A nanobody against a NifU N-terminal domain protein

A binder at a largely helical site has to cover small and aliphatic side chains closely while finding partners for any polar groups it buries. That was the problem posed by this target, a NIF system FeS cluster assembly NifU N-terminal domain-containing protein from Alphaproteobacteria. All structures and outcomes described here were computed, so statements about binding are predictions with no affinity measurement behind them.

Target sequence: MSTTVLYTPEVLSLAVALARFPWREDFPLQGEARSRSCGSTIALGLAVDERSTVTEVGVRSQACAIGQAAAAIFAEAVVGMTGIEVHEAGRAVEDWLAGKVDLPDWPGLERIAAARDYPGRHGAVMLPWNAAMQVLPSA

Starting nanobody (VHH): QVQLQESGGGLVQPGGSLRLSCAASGSISDAYPVGWYRQAPGKQREPVAISTSDGSTRYAEPVKGRFTISRDNAQNKVYLQMNSLKPEDTAVYYCWLLDIDSDMFSWGQGTQVTVSS

Predicted starting complex, target first:
Amino acid sequence: MSTTVLYTPEVLSLAVALARFPWREDFPLQGEARSRSCGSTIALGLAVDERSTVTEVGVRSQACAIGQAAAAIFAEAVVGMTGIEVHEAGRAVEDWLAGKVDLPDWPGLERIAAARDYPGRHGAVMLPWNAAMQVLPSA
Amino acid sequence: QVQLQESGGGLVQPGGSLRLSCAASGSISDAYPVGWYRQAPGKQREPVAISTSDGSTRYAEPVKGRFTISRDNAQNKVYLQMNSLKPEDTAVYYCWLLDIDSDMFSWGQGTQVTVSS
Repeated sequence: MSTTVLYTPEVLSLAVALARFPWREDFPLQGEARSRSCGSTIALGLAVDERSTVTEVGVRSQACAIGQAAAAIFAEAVVGMTGIEVHEAGRAVEDWLAGKVDLPDWPGLERIAAARDYPGRHGAVMLPWNAAMQVLPSA
Repeated sequence: QVQLQESGGGLVQPGGSLRLSCAASGSISDAYPVGWYRQAPGKQREPVAISTSDGSTRYAEPVKGRFTISRDNAQNKVYLQMNSLKPEDTAVYYCWLLDIDSDMFSWGQGTQVTVSS
């Protein structure tokens, strides 16, 4: 099945908009993730306050369009979340892609809901949460 | 690895028109989504226009009704017709293409559009 159905104008607009969140070398928290199925990669930078609430985000990505769109959705919403909330969201997104639960309530995730039907892209969707979970506390 | 190069930018008065052209170094397919984005000094990159393989188009709200994206696959070109130009349209305009076979974006070099009296 062709991936052209997945690459709607909305998904492409999200992917293009990812540049609004530039990655910087001076981010105090830096995570990485790779999708083995499509070879997409992400470098994620985060800053947190004293309560482990995310205050800044930046992304550098060598990802397919769906991976870039997922990273944009993550970056648009993550400021103001705690590490616990990000870990819970990451598990929920993973369970949703596996068909175990309905679409999570992460803001904007509905804009790429069709990606669930493309298993070869699930790893790309998970990249931002996987990278964040490496570096944010879970408790 | 398609290379993209924009042309057609320049200085134009408010209310004027420009047509931007984006030349691709290799064949582009109807299946390849194409688009334009712009970046003004000190501002974030913003999408302008998108054309998908099924002929669907999408425009950012500030340009709807004024800008039209089109393509000529036989000549490997993408166009942006810009009418009724306003000072807030001043930016560097970049074209892009998504190669659906490699799942990789190609980005243009940019062309400056300045709308000023």

Residues were numbered sequentially along each chain, without an antibody numbering scheme. A script chose the substitutions, always in the nanobody, and each candidate was compared with its parent, the best design up to that point.

In the starting model, nanobody CDR2 lay against target Pro9, and Pro33 of CDR1 against target Leu12. Framework residues Tyr37, Gln44, Arg45 and Trp107 covered the target helix from Val16 to Arg20. CDR3 reached both this helix and target Thr4, Tyr7, Cys64, Ala65, Gln68 and Arg121.

Candidate 1. Pro33 to Val in CDR1, with Ile50 to Leu, Ser56 to Trp and Arg58 to Glu in CDR2, was predicted to be very harmful. In the parent, Pro33 rested on target Leu12, Ile50 on target Pro9, Leu12 and Ser13, and Arg58 on target Pro9, which Ser56 only grazed. The candidate could not be placed reliably. A bulky indole or a new carboxylate near target Glu10 might have been responsible, but the substitutions could not be separated.

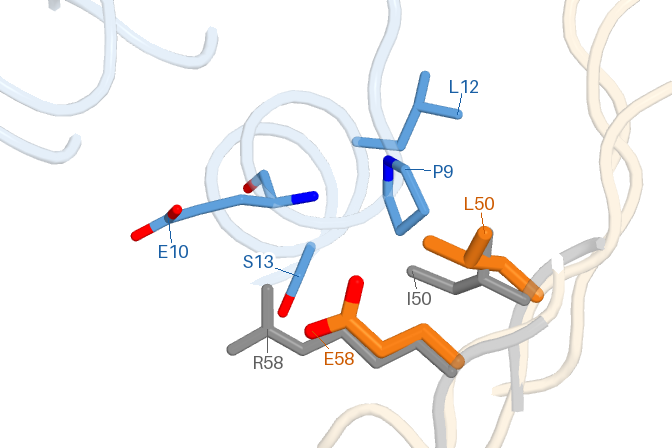
Ile50 to Leu and Arg58 to Glu are overlaid on the parent's pose near target Pro9, Glu10, Leu12 and Ser13, with old side chains gray, new ones orange and target residues blue. Each close-up shows one of several predicted models, with close polar atoms joined by dashes; the text goes by what most predictions agree on, which may be fewer bonds.

Candidate 2. Ile50 to Leu came with the CDR3 substitutions Trp96 to Tyr, Leu98 to Phe and Asp103 to Met, and the set was predicted to be severely harmful. Trp96 had covered target Leu12 and Val16, and Leu98 target Tyr7 and Ala65. Asp103 had hydrogen-bonded to target Tyr7 and formed a salt bridge with target Arg121, a pairing methionine cannot reproduce. With no dependable model of the complex, that loss was only one possible cause.

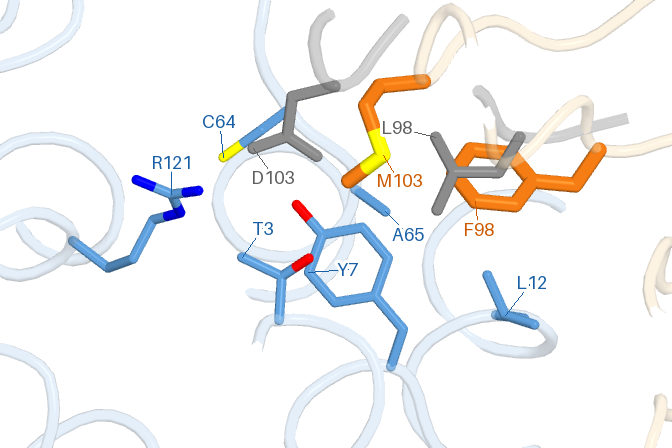
Asp103 to Met and Leu98 to Phe are shown with target Tyr7, Leu12, Ala65 and Arg121.

Candidate 3. Ile100 to Met and Asp103 to Glu, both in CDR3, were together predicted to be helpful. Where Ile100 had touched target Thr4, Met100 also reached Thr3 and Tyr7. Glu103 kept the bonds to target Tyr7 and Arg121, gave up packing on Cys64, and added a hydrogen bond to Thr3 and a backbone-to-backbone one with Ala65. Nanobody Met104 gained target Ala63 and Cys64, and Phe105 gained target Val16. Longer, flexible side chains may have let the loop seat more fully, though neither was tested alone. This became the parent.

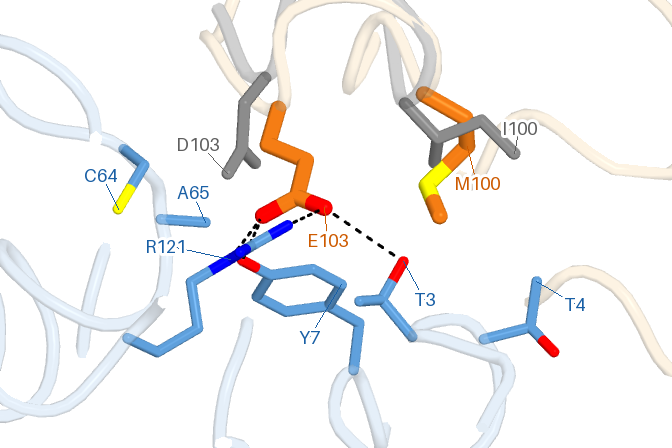
Asp103 to Glu and Ile100 to Met are shown with target Thr3, Thr4, Tyr7, Ala65 and Arg121.

Candidate 4. Tyr32 to Asn in CDR1 was predicted to be helpful. Neither side chain held a steady contact with the target, and elsewhere nanobody Met100 lost target Tyr7 while Met104 lost target Cys64. The contacts therefore did not explain the gain. Asn32 was carried forward.

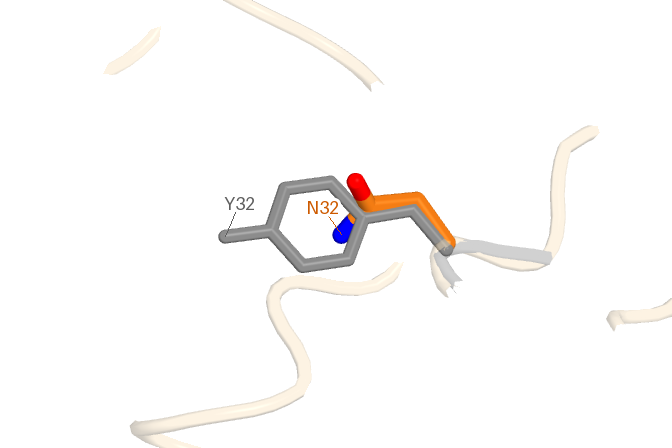
Tyr32 to Asn is shown with no target residue near enough to draw.

Candidate 5. Ser102 to Thr in CDR3 was predicted to be harmless, leaving the outcome essentially unchanged. Both residues only brushed target Cys64, so the added methyl group apparently found little to cover. Nanobody Met100 lost target Thr3 without evident cost. The parent was retained.

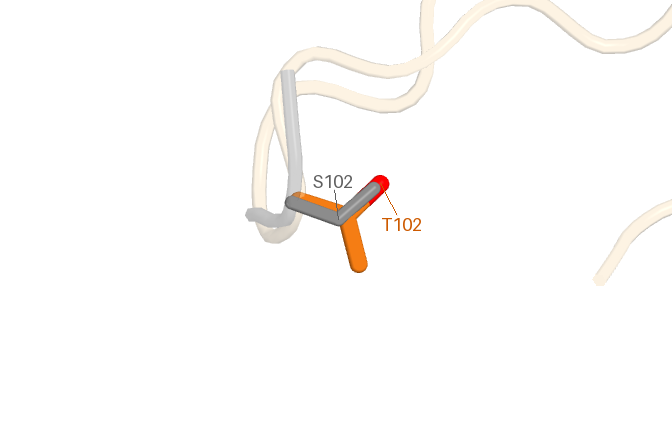
Ser102 to Thr is shown, with no target residue within drawing range.

Candidate 6. For Arg58 to Ile, Met100 to Glu, Glu103 to Asp and Met104 to Arg together, the prediction was strongly harmful. Ile58 kept target Pro9 but lost Glu10, and nanobody Ile50 slipped off Pro9. Glu100 scarcely reached target Thr3 and no longer packed against Thr4. Asp103 preserved the salt bridge and backbone bond but lost target Thr3 and the hydrogen bond to Tyr7. Arg104 exchanged packing on target Gln62 and Ala63 for hydrogen bonds to the target backbone at Gly39 and Gln62. Those bonds seemingly did not repay the combined losses, perhaps because charged groups are costly to strip of water.

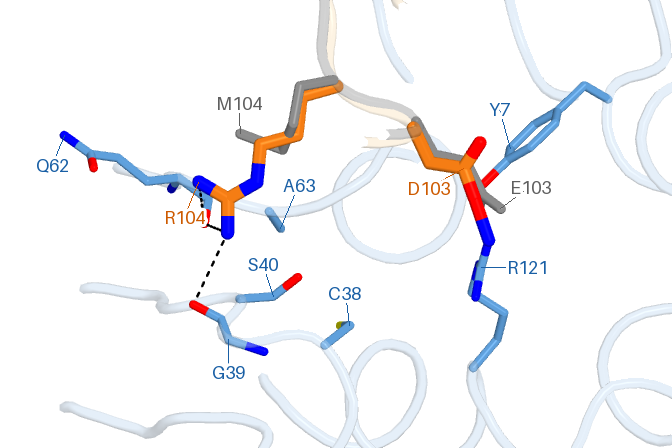
Glu103 to Asp and Met104 to Arg are shown with target Tyr7, Gly39, Gln62, Ala63 and Arg121.

Candidate 7. Met104 to Phe with Phe105 to Val, in CDR3, was predicted to be very harmful. Met104 had lain against target Gln62 and Ala63, while the Phe105 ring had spanned target Leu12, Ala15, Val16, Ala65 and Gln68. No trustworthy binding position emerged. Valine was probably too small to span that surface, although a rigid ring at 104 could also have interfered.

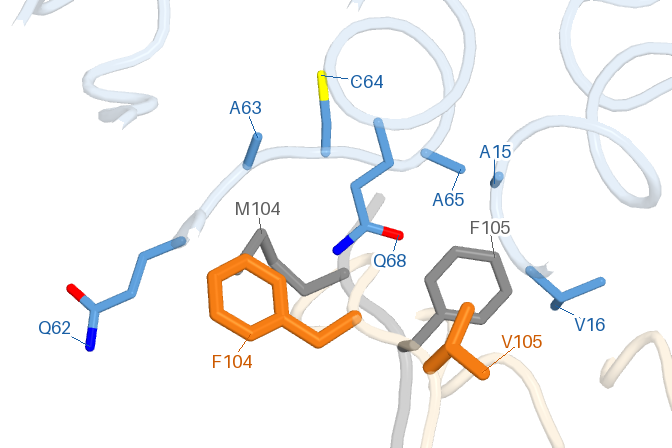
Phe105 to Val and Met104 to Phe are shown with target Ala15, Val16, Gln62, Ala63, Ala65 and Gln68.

Candidate 8. The CDR2 substitutions Thr52 to Val, Ser56 to Thr and Arg58 to Lys, joined by Asp101 to Glu in CDR3, were predicted to be helpful. Val52 kept its contact with target Pro9, and Thr56 packed against that ring where serine had only grazed it. Lys58 stayed on target Pro9 but left Glu10, and position 101 had no steady contact before or after. Slightly more nonpolar surface around the proline was a plausible explanation, though no substitution was isolated. All four entered the new parent.

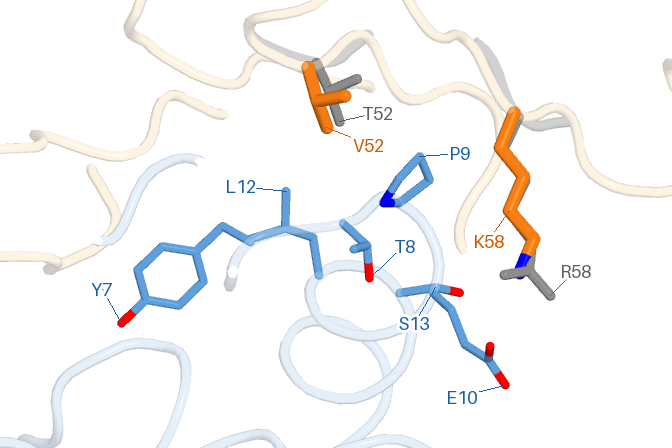
Thr52 to Val and Arg58 to Lys are shown with target Pro9, Glu10, Leu12 and Ser13.

Candidate 9. Combining Ala31 to Lys, Lys58 to Phe, Ser102 to Arg and Glu103 to Asp was predicted to be harmful. Positions 31 and 102 lost their faint contacts with target Thr4 and Cys64, respectively, while Phe58 still lay on target Pro9. Asp103 retained target Tyr7 and Arg121 and picked up Cys64, but lost Thr3 and the backbone bond to Ala65. Nanobody Met104 lost target Ala63, and Phe105 lost target Val16. This resembled a reversal of candidate 3 and suggested that glutamate's reach mattered, with the other substitutions leaving room for doubt.

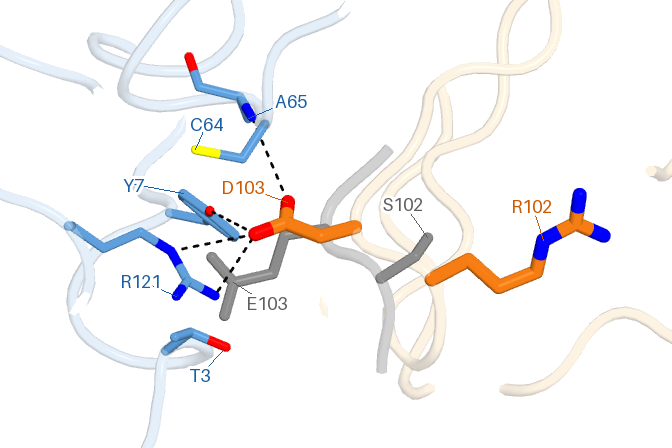
Glu103 to Asp and Ser102 to Arg are shown with target Thr3, Tyr7, Cys64, Ala65 and Arg121.

Candidate 10. Pro33 to Leu, Val52 to Pro, Ser53 to Glu and Ser102 to Glu were collectively predicted to be severely harmful. Pro33 and Val52 had covered target Leu12 and Pro9, whereas the serines had only skimmed target Thr4 and Cys64. The modelled binding position became uncertain. Removing one proline and introducing another may have reshaped CDR1 and CDR2, but the new charges could not be excluded.

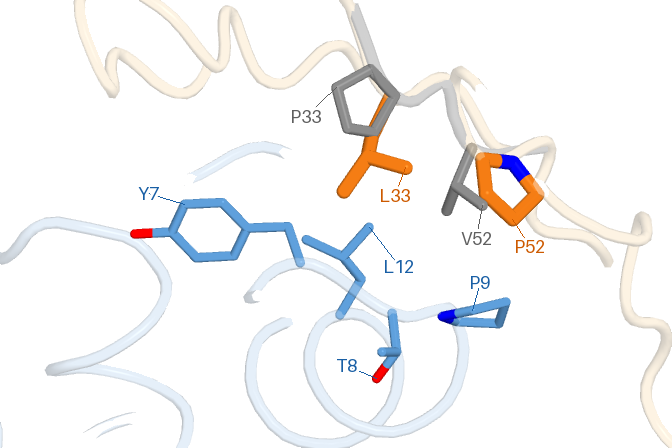
Val52 to Pro and Pro33 to Leu are overlaid on the parent's pose near target Tyr7, Pro9 and Leu12.

Candidate 11. Thr57 to Ile in CDR2 was predicted to be harmless, with no appreciable difference from the parent. Neither residue made steady contact with the target, so the extra hydrophobic surface presumably went unused. Thr57 was kept.

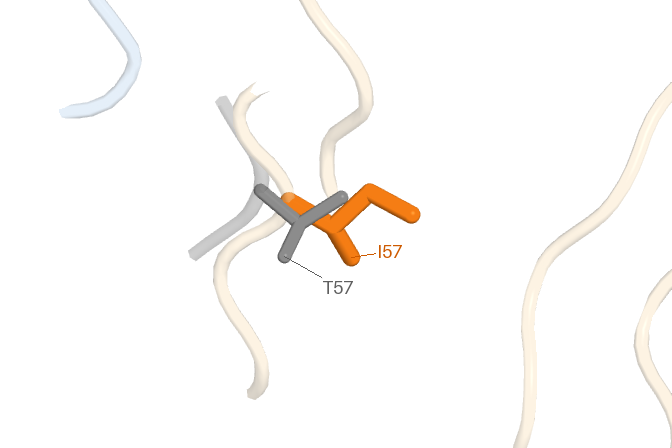
Thr57 to Ile is shown without target residues, none being close enough.

Candidate 12. Ser53 to Ile in CDR2 and Leu98 to Val in CDR3 were predicted to be strongly harmful as a pair. Ile53 lost serine's marginal contact with target Thr4. Val98 lost leucine's packing on target Tyr7 and Ala65 and merely brushed Leu12. Nanobody Met100 also left target Thr4, and Glu103 stopped packing on target Thr3. The shorter side chain at 98 probably left a gap that loosened CDR3, though Ile53 may have contributed.

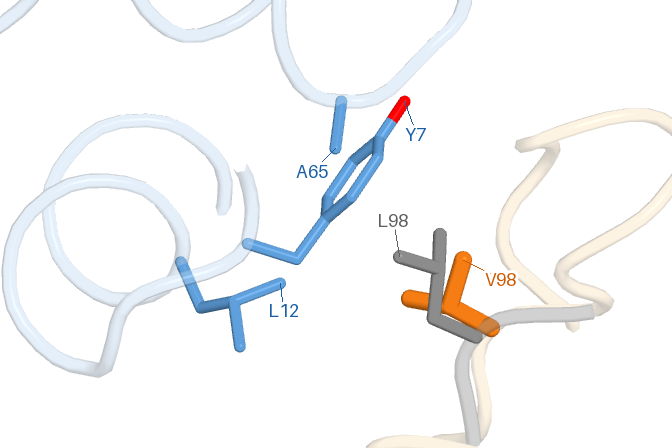
Leu98 to Val is shown with target Tyr7, Leu12 and Ala65.

Candidate 13. Phe105 to Lys alone was predicted to be very harmful. The ring had bridged target Leu12, Ala15 and Val16 on one helix and Ala65 and Gln68 on another, and without it no reliable complex was modelled. A narrow chain ending in a charge presumably could not replace a broad nonpolar face. Together with candidate 7, this suggested that the position needed both bulk and hydrophobicity.

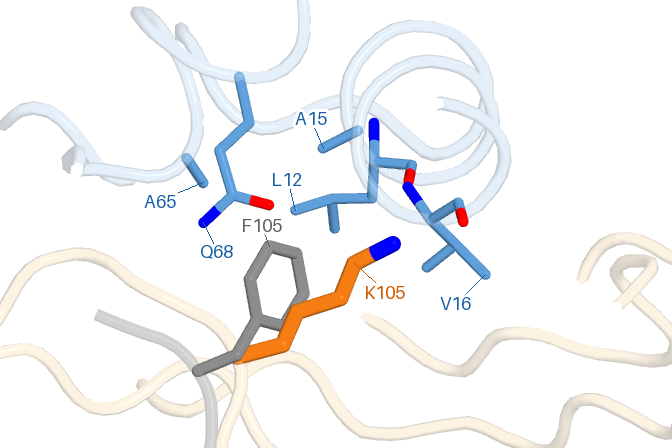
Phe105 to Lys is overlaid on the parent's pose beside target Leu12, Ala15, Val16, Ala65 and Gln68.

Candidate 14. The pairing of Pro33 to Glu with Val52 to Tyr was predicted to be severely harmful. The parent's compact residues had fitted against target Leu12 and Pro9, and the candidate could not be positioned with confidence. A carboxylate beside leucine or a large ring crowding proline could each account for this. Every replacement of Pro33 had fared badly, but always alongside other substitutions.

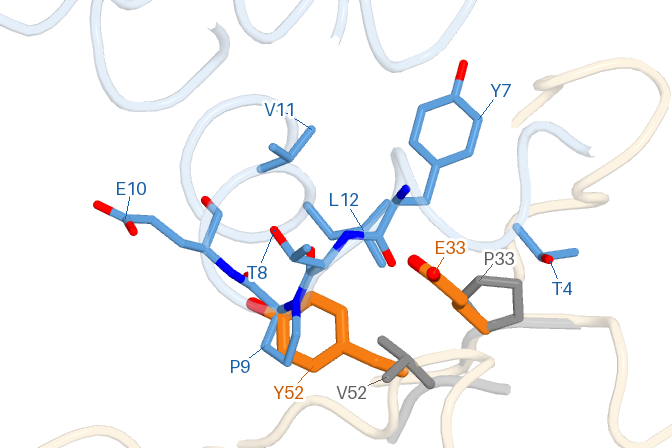
Val52 to Tyr and Pro33 to Glu are overlaid on the parent's pose near target Tyr7, Pro9, Glu10 and Leu12.

Candidate 15. Met104 to Gln in CDR3 was predicted to be harmful. Methionine had packed against target Gln62, Ala63 and Cys64, whereas glutamine only skimmed Ala63 and Cys64. Nanobody Glu103 also lost its hydrogen bond to target Thr3. Since the side chains are similar in length, the result pointed to a preference for the nonpolar thioether over an amide.

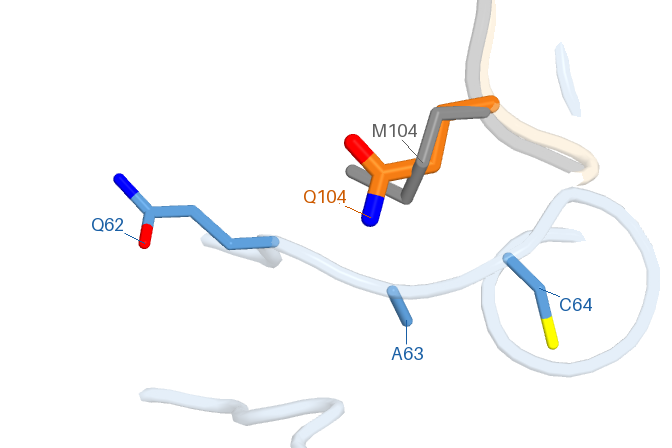
Met104 to Gln is shown with target Gln62, Ala63 and Cys64.

Candidate 16. Ser102 to Thr, now on the parent from candidate 8, was predicted to be harmless and brought no real change. Either side chain made only glancing contact with target Cys64, consistent with a position at the rim of the interface. Ser102 stayed.

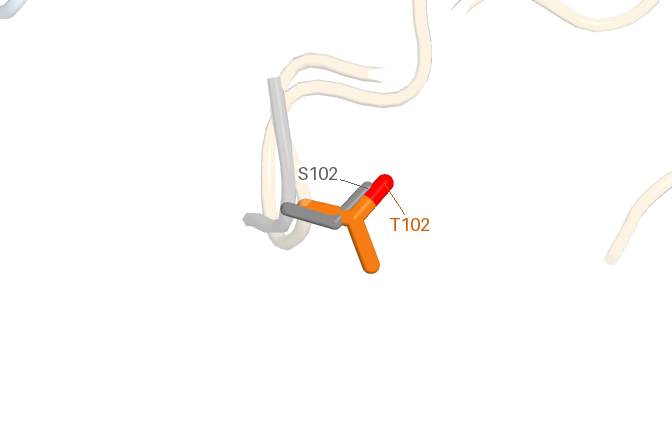
Ser102 to Thr is shown, with no target residue close enough to appear.

The best design overall was candidate 8, predicted to be far better than the start and modelled with a confident interface. It carried Tyr32 to Asn, Thr52 to Val, Ser56 to Thr, Arg58 to Lys, Ile100 to Met, Asp101 to Glu and Asp103 to Glu.

Final nanobody: QVQLQESGGGLVQPGGSLRLSCAASGSISDANPVGWYRQAPGKQREPVAISVSDGTTKYAEPVKGRFTISRDNAQNKVYLQMNSLKPEDTAVYYCWLLDMESEMFSWGQGTQVTVSS

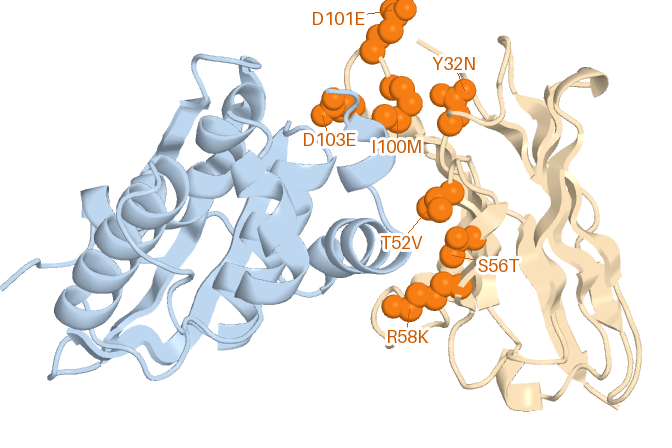
The whole final complex is shown with the target pale blue, the nanobody pale orange and side chains that differ from the start as orange spheres.

The predictions favored a mostly nonpolar interface built around CDR3. Single substitutions gave the clearest support to nanobody Phe105, a broad ring between the target helices, and Met104, a flexible nonpolar chain along target Gln62 to Cys64. Grouped substitutions supported Leu98 against target Tyr7 and Ala65, Met100 by target Thr4 and Tyr7, and Glu103 as the polar link to target Thr3, Tyr7 and Arg121. They also favored compact nanobody residues around target Pro9 and Leu12: Pro33, Ile50, Val52 and Thr56. Nanobody Trp96 and the framework covered target Val16 throughout the retained designs, although the framework was never varied.

The predictions argued against a charge at nanobody position 105 or a polar residue at 104 and, less directly, against shortening 98, 103 or 105, replacing Pro33, or putting large rings at 52 and 56. Extra nonpolar surface at 57 or 102 brought no predicted benefit, while the gain from Asn32 showed that a position without steady target contact could still matter.